Q: Which surface of thioredoxin does this nanobody cover at the start? Here are both chains, each numbered simply by counting along the sequence shown.
Target, thioredoxin: MSQAPLFSSIHRYAIIEINEIQFNDTVLKANCPVLVEFVANWCSPCRLISPTIESLAQEYEDRLTVAKIDHDANPRLIEEYKVYGLPTLIHFKNGQEVPESRREGAITKVKLKDYVDALLESISVS
Binder, starting nanobody: EVQLVESGGGLVEAGGSLRLSCVASGLTSSNYDMAWFRQVPGQEREFVSHISWSGGSTYYADSVKGRFTISRDNAKNAMYLQMNELKPDDTAVYYCAANEQYYDGGDVYVSKLFWGQGTQVTVSS

Co-folded model of the target and the binder:
């Protein structure tokens, strides 16, 4: 292990929680694609997919960035992106929402993995 | 159409009490959680308290724990927030929210959130 302290590790989790102020720099100006996940603390379907999203983010490390946005605290983003159901996943690439990337609701772990794998495959081709 | 109507706001002196009410209509099931949020102009909407559809689970923001009590009466489709030991910092518009959770066309599980228009609470020093 290098001399860097464990408490200063940068990539322990590839999921970051952001708000409306951080959105431009974290998502729109990012040099890499970002998977945005809209959630809420009191969203039971959100809790069903959270462990899988966390596992996938850890598995793919720097190849997948997940930005988690609290629906209840961020009404401007909810209105702008028309997030009417939770959880909602939207993929952003080169500062723009990728067409047809939007997924609403909790799906099975297998389908969620397939969705994320397809996203990562799309990035590697381009 | 889902409607959430808040009432019970008003002006109260510090240390006083108020009881907020929210009546829900138009929800398609009895399985909806309810919550109170509050917002001061120019600030983000802040979570206050949550109650499960059965009334068996409650949660409170640290800033109100011990002073506020959430409850519900499902026969009336109503939720209440008893606010005691009110402080000037509790001044805000209080919003009722409901979270209806259901399967949408098969195996996709979805949460839909609904909001009331809010009721003003003003706590004078």
């Amino acid at each position: 292990m290098s001399q860097a302290p464990l408490f200063s590790s940068i990539h322990r989790y590839a999921i970051i929680e952001i708000n409306e102020i951080q959105f431009n720099d974290t998502v729109l100006k990012a040099n890499c694609p970002v998977l945005v996940e809209f959630v809420a603390n009191w969203c039971s379907p959100c809790r069903l997919i959270s462990p899988t999203i966390e596992s996938l983010a850890q598995e793919y490390e720097d190849r997948l960035t997940v930005a988690k946005i609290d629906h209840d605290a961020n009404p401007r983003l909810i209105e702008e992106y028309k997030v009417y159901g939770l959880p909602t996943l939207i993929h952003f690439k080169n500062g723009q929402e990728v067409p047809e990337s939007r997924r609403e609701g909790a799906i099975t772990k297998v389908k969620l993995k397939d969705y994320v794998d397809a996203l990562l495959e799309s990035i590697s081709v381009s | 159409e889902v409607q959430l109507v808040e009432s019970g706001g008003g002006l109260v002196e510090a240390g006083g009490s108020l009881r907020l009410s929210c009546v829900a209509s138009g929800l398609t099931s009895s399985n909806y959680d309810m919550a109170w949020f509050r917002q001061v102009p120019g600030q983000e909407r802040e979570f206050v308290s949550h109650i499960s559809w059965s009334g068996g689970s409650t949660y409170y923001a640290d800033s109100v724990k011990g002073r506020f009590t959430i409850s519900r009466d499902n026969a009336k489709n109503a939720m209440y927030l008893q606010m005691n030991e009110l402080k000037p910092d509790d001044t805000a518009v209080y919003y009722c929210a409901a979270n209806e959770q259901y399967y949408d066309g098969g195996d996709v599980y979805v949460s839909k959130l609904f909001w009331g228009q809010g009721t003003q609470v003003t706590v004078s020093s």

A: It covers the ground around the redox motif, W42-C43-S44-P45-C46, whose two cysteines let thioredoxins reduce disulfides. Structures and outcomes here are all predictions, not measurements. In the starting model, target W42 is an exposed aromatic surface met by binder residues D33, A35, H50, A97, N99 and L113. The long CDR3 loop does most of the rest: Q101 and Y109 reach target S44 and P45, S111 pairs backbone to backbone with L86, and K112 and D107 form salt bridges with E104 and K111. So the site mixes a greasy patch, exposed backbone and scattered charges.

Q: Take the variant A98R first. What does A98 do, and what does arginine change?

A: A98 sits in CDR3 and makes only marginal contact with target W42. The variant is predicted to strengthen binding, so A98R becomes the reference. Yet R98 settles on no target residue. The differences lie elsewhere: binder F37 now meets H71 instead of D72, and E44 reaches P75 and R76, while D33 and A35 lose their contact with W42. These contacts don't explain the gain.

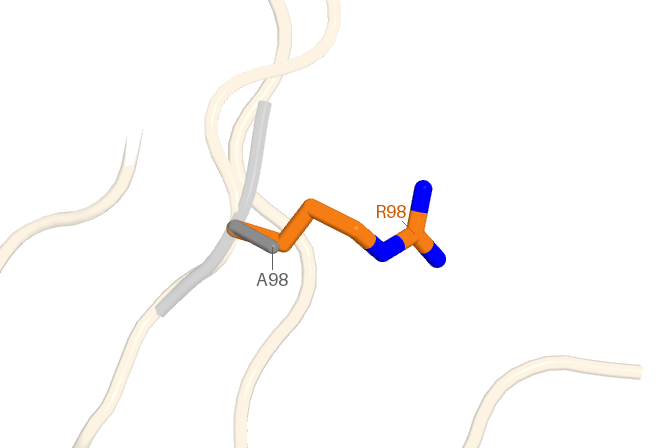
Close-up of A98R, with the old side chain in gray and the new one in orange; no target residue is close enough to be drawn in blue. Each close-up shows one of several predicted models, with close polar atoms joined by dashes; a bond that most other predictions lack is treated as absent in the text.

Q: On the A98R reference, what about Y109V?

A: Y109, also in CDR3, lays its side chain against target S44, P45 and L48, while its backbone hydrogen-bonds with the backbone of A106. With valine, the variant is expected to be a much weaker binder, and the reference stays. The model offers no placement of V109 reliable enough to read contacts from. A likely reason is that valine is smaller and has no aromatic ring to cover that patch.

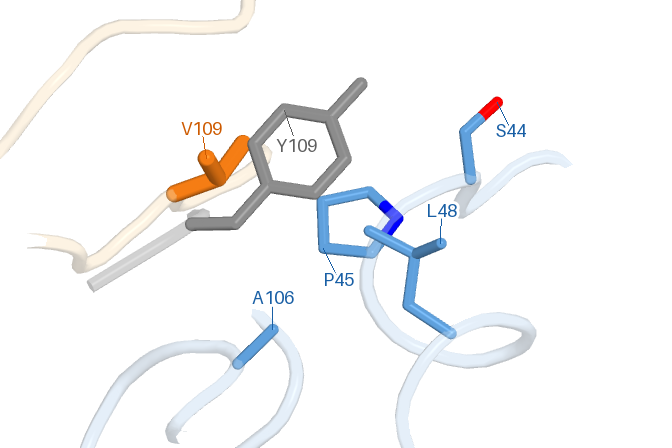
Close-up of Y109V, with target residues S44, P45, L48 and A106.

Q: And Y109I, which puts a larger aliphatic side chain in the same place?

A: The tyrosine being replaced is the same one, resting on S44, P45 and L48 of the target. Y109I is far inferior by the score, and A98R remains the reference. Again the position of the new residue is too uncertain to list its contacts. Isoleucine is greasy, but it too lacks the ring and the hydroxyl, which probably matters here.

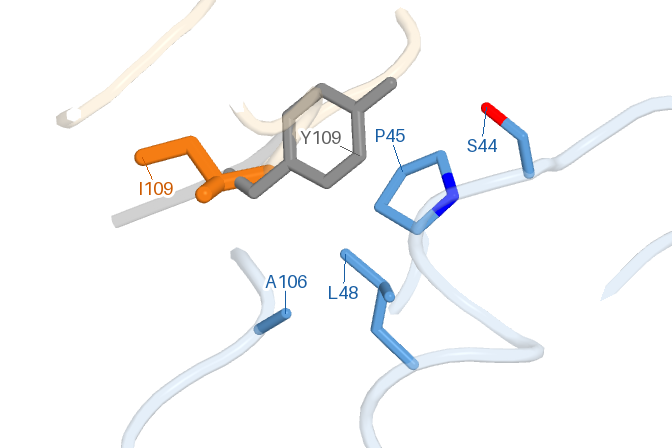
Close-up of Y109I, with target residues S44, P45, L48 and A106.

Q: What if the side chain is long and charged instead, as in Y109R?

A: Arginine would have to take over the same contacts with S44, P45 and L48. The variant is predicted to weaken binding greatly, so the reference is unchanged. No trustworthy arrangement emerges for R109. Arginine has the length but brings a positive charge and no aromatic ring, plausibly a poor exchange beside P45 and L48.

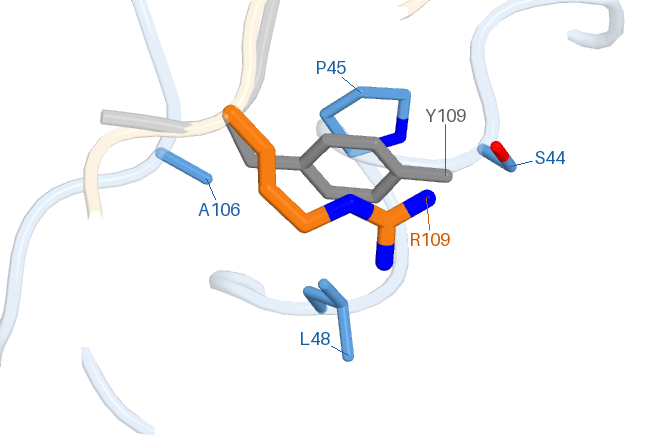
Close-up of Y109R, with target residues S44, P45, L48 and A106.

Q: Moving along CDR3, what does D107L do to the reference?

A: D107 touches target T108 and forms a salt bridge with K111, its negative charge facing the lysine's positive one. Replacing it with leucine brings a large predicted loss, and the reference stays in place. The model doesn't settle on a dependable pose for the variant. Leucine cannot form a salt bridge, so K111 probably loses its partner.

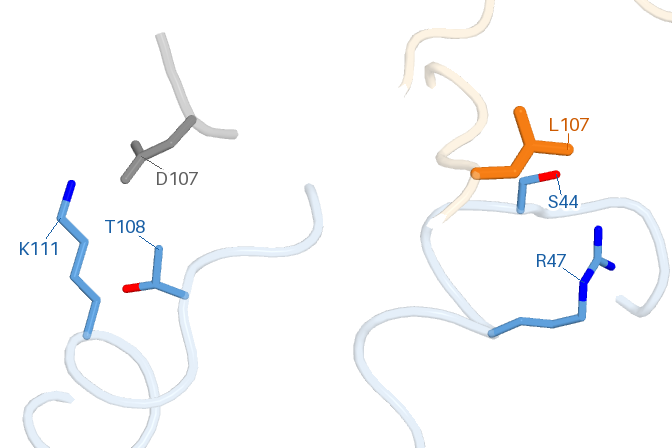
Close-up of D107L, with target residues S44, R47, T108 and K111.

Q: Next is S111P. What is S111 doing?

A: S111, near the end of CDR3, packs against target C43 and P45, and its backbone pairs with the backbone of L86. The proline variant is expected to be a far weaker binder; A98R is still the reference. Contacts for P111 can't be read with confidence. Proline has no backbone N–H and a stiffer backbone, so it may fit badly where the chain pairs with L86.

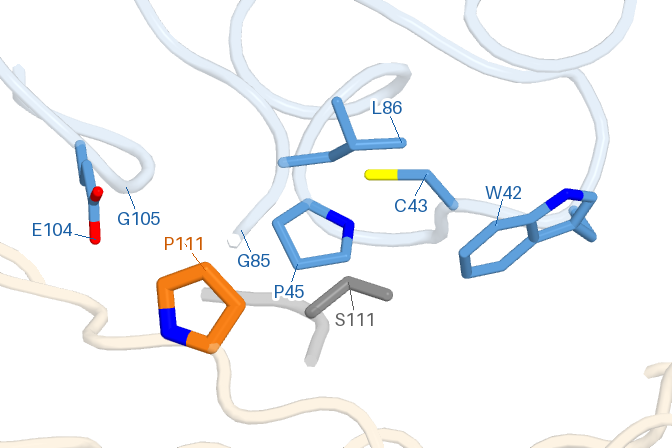
Close-up of S111P, with target residues W42, C43, P45, G85, L86, E104 and G105.

Q: And its neighbor, in the variant V110A?

A: V110 rests on target G85, E104 and G105. Trimming it to alanine makes the variant much inferior by the score, and nothing is carried forward. The model is too unsure of A110 to assign it contacts. The simplest inference is size: alanine has less nonpolar surface to cover the two glycines and the glutamate beside them.

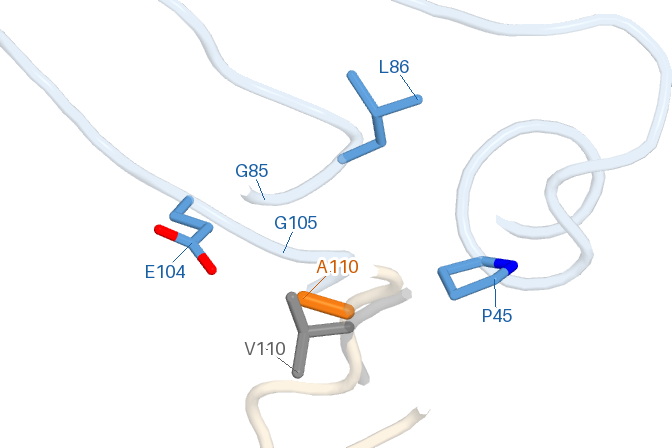
Close-up of V110A, with target residues P45, G85, L86, E104 and G105.

Q: Back to position 107. Does a small polar residue behave differently, as in D107S?

A: The aspartate it replaces contacts T108 and bridges to K111. The serine variant is predicted to weaken binding, plainly but less drastically than leucine there, and the reference holds. S107 hydrogen-bonds to the backbone of E104 and packs on G105. The whole pose shifts: D33 gains a hydrogen bond to S44, F37 moves from H71 to W42, F47 reaches N41, and E44 leaves P75 and R76. Serine stays polar but is uncharged, so the lost salt bridge with K111 may account for the deficit.

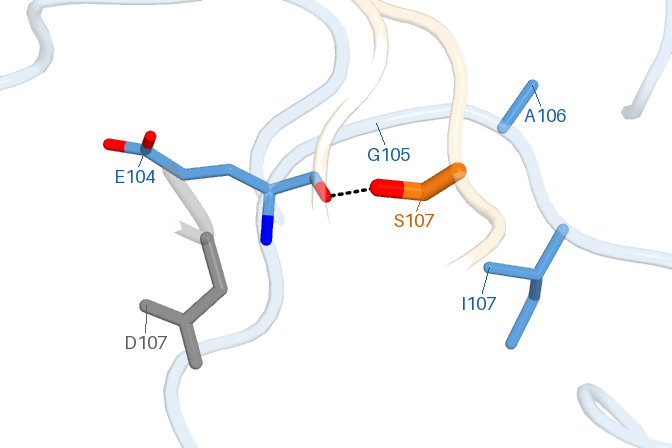
Close-up of D107S, with target residues E104, G105, A106 and I107.

Q: What happens in N99G, which removes a side chain altogether?

A: In the reference, N99 of CDR3 packs on target W42. The glycine variant is expected to be a much weaker binder, so the reference stands. No confident contacts can be given for G99. Glycine has no side chain to lay against the tryptophan, and it makes the loop more flexible; either could contribute.

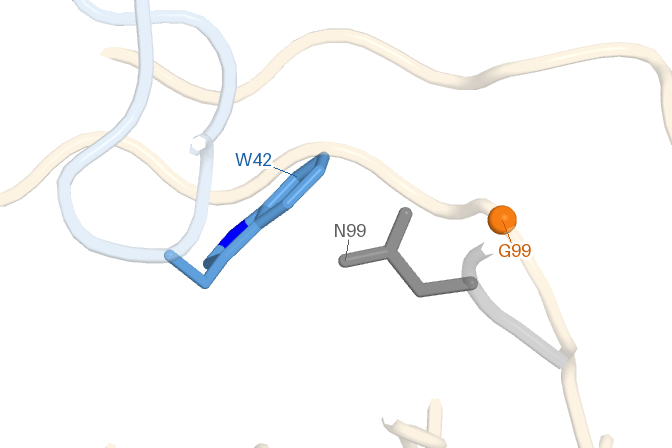
Close-up of N99G, with target residue W42.

Q: Position 109 again, now with a different aromatic: Y109W?

A: The tyrosine's contacts are those described before: S44, P45 and L48, plus the backbone bond with A106. Tryptophan still gives a large predicted loss, and the reference is kept. Here the pose is readable, and W109 retains every one of those contacts. What disappears is next door: Q101 no longer hydrogen-bonds to the backbone of S44 or packs on P45. Tryptophan is bulkier than tyrosine, so it may crowd Q101 out. An aromatic ring alone is evidently not enough in the predictions.

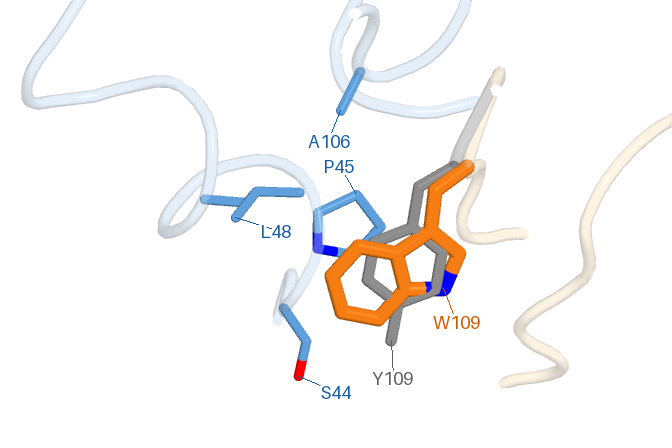
Close-up of Y109W, with target residues S44, P45, L48 and A106.

Q: And a large aromatic at 107, in D107W?

A: Once more D107's contact with T108 and its salt bridge with K111 are at stake. The variant is far inferior by the score, leaving the reference as it was. W107 touches plenty of target: R103, E104, G105, A106 and I107. That broad contact does not compensate in the prediction. As with leucine and serine, the negative charge facing K111 is gone, which is the likeliest common thread.

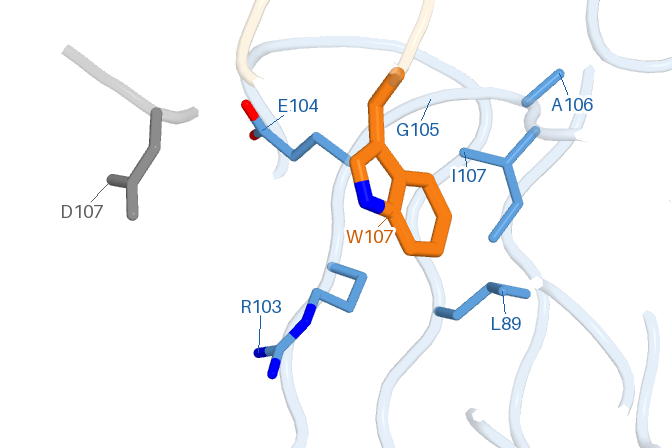
Close-up of D107W, with target residues L89, R103, E104, G105, A106 and I107.

Q: If N99 mainly packs on W42, how does N99L fare?

A: N99L is predicted to weaken binding strongly, and the reference does not change. L99 still packs on W42, so losing that contact cannot be the explanation. Elsewhere, binder F47 comes away from W42 and D107 from T108. Leucine is close to asparagine in size but has no polar amide, which suggests that polarity matters here as well as bulk.

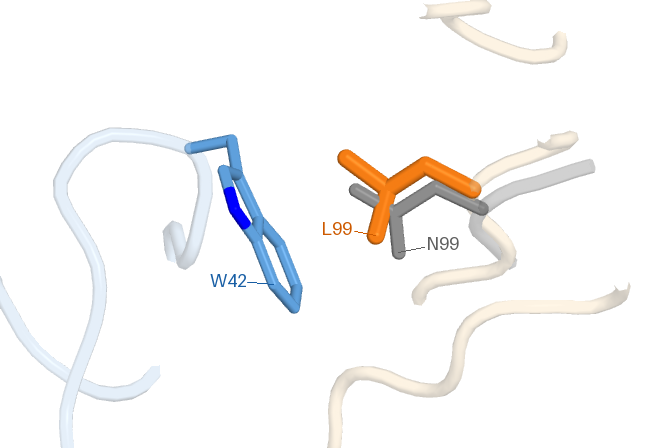
Close-up of N99L, with target residue W42.

Q: Now CDR2. What does H50A change?

A: H50 packs its ring on target W42. The alanine variant is expected to be a stronger binder, so A98R + H50A becomes the reference. A50 still touches W42, and the pose shifts. D33 now packs on W42 and C43 and hydrogen-bonds to the backbone of S44. In exchange, Q101 gives up its hydrogen bond to the S44 backbone, V108 its contact with G105, and Y109 its packing on S44. Perhaps the smaller side chain lets the binder settle differently around the tryptophan, bringing D33 into play.

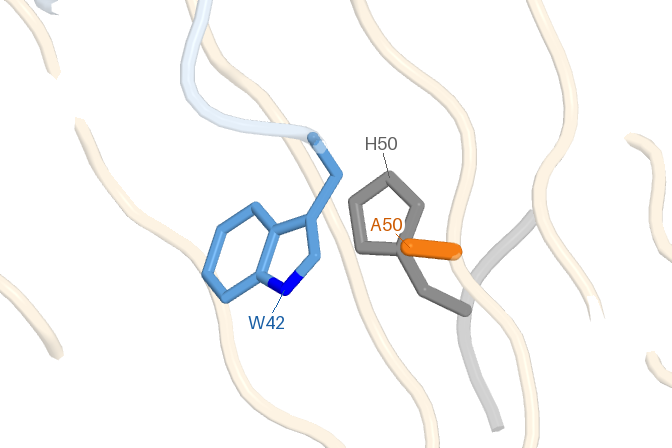
Close-up of H50A, with target residue W42.

Q: On this new reference, what about D33T?

A: D33, in CDR1, packs on target W42, C43 and S44, and its side chain hydrogen-bonds to both the backbone and the side chain of S44. Threonine brings a large predicted loss, and the reference stays. The variant's own contacts are too uncertain to describe. Threonine can hydrogen-bond but carries no negative charge, and that charge may be what suits this spot.

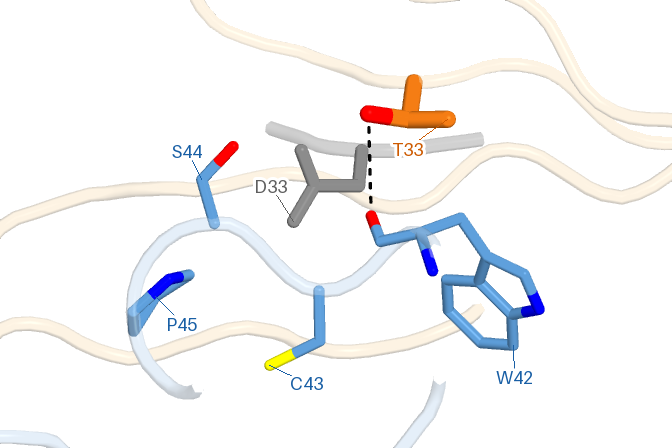
Close-up of D33T, with target residues W42, C43, S44 and P45.

Q: And reversing the charge, with D33R?

A: The aspartate's bonds to S44 are again what is being exchanged. The variant is expected to be a much weaker binder, and is not carried forward. R33 does find partners: it packs on W42, hydrogen-bonds to that residue's backbone and also bonds to S44. But it lies close to target R47, positive beside positive. The pose shifts, too, with A35, A50 and Y59 all losing W42, although Q101, V108 and Y109 pick up contacts with S44, G105 and P45. Charge repulsion is a reasonable inference.

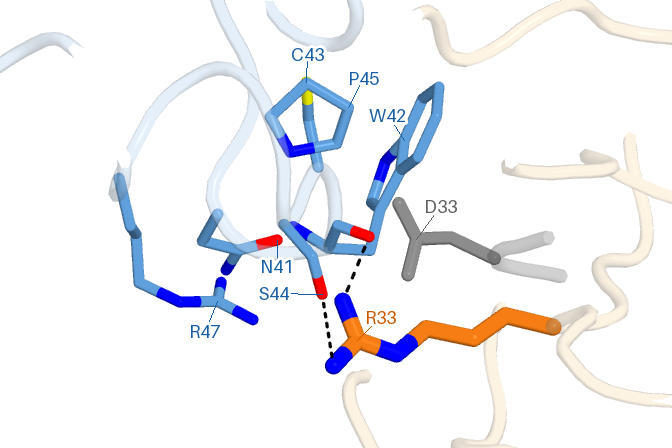
Close-up of D33R, with target residues N41, W42, C43, S44, P45 and R47.

Q: What of S111I, on the same reference?

A: In this pose S111 packs on target G85 and L86, and its side chain hydrogen-bonds to the backbone of L86. Isoleucine makes the variant far inferior by the score, so the reference is retained. I111 packs on P45 and L86 but has no polar group to replace that hydrogen bond. N99 also loses its bond to the L86 backbone and its packing there, and D33 leaves C43. Lost polarity is the likely cause.

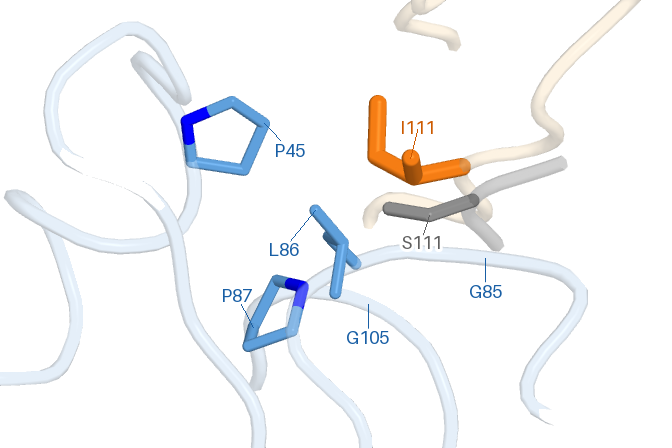
Close-up of S111I, with target residues P45, G85, L86, P87 and G105.

Q: That completes the trials. Which design ends up best?

A: The one carrying A98R + H50A, predicted to bind better than the start, with moderate confidence in its modelled interface.
Best design, nanobody: EVQLVESGGGLVEAGGSLRLSCVASGLTSSNYDMAWFRQVPGQEREFVSAISWSGGSTYYADSVKGRFTISRDNAKNAMYLQMNELKPDDTAVYYCARNEQYYDGGDVYVSKLFWGQGTQVTVSS

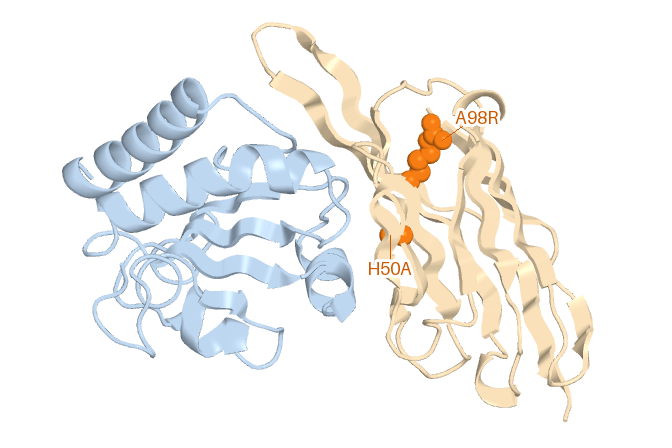
The whole final complex, with the target in pale blue, the binder in pale orange and the side chains that differ from the start as orange spheres.

Q: So what does this target want from a binder?

A: Above all, a good fit around W42. In the final model D33, A35, F37, F47, A50, Y59 and N99 all touch it. The predictions favor a small residue at 50, where alanine outdoes histidine, and asparagine at 99, where neither glycine nor leucine will do: the one lacks a side chain, the other polarity.

At 33 they favor aspartate, which bonds to S44; avoid a positive charge there, with R47 close by, and don't expect threonine to substitute. At 107 they also favor aspartate. Leucine, serine and tryptophan all fall short, and all lack its charge, though the salt bridge with K111 seen earlier is not among the final model's contacts.

At 109, keep tyrosine: aliphatic, charged and bulkier aromatic replacements are all predicted to be much worse. Those tests predate H50A, after which Y109's remaining listed contact is its backbone bond with A106. At 111, a small polar serine suits the backbone of L86, while proline and isoleucine do not. At 110, valine is favored over alanine, on a single test.

Arginine at 98 is favored too, but for no reason the contacts reveal. The broader lesson is that more contact is not automatically better: tryptophan at 107 touches more of the target and is still predicted to lose.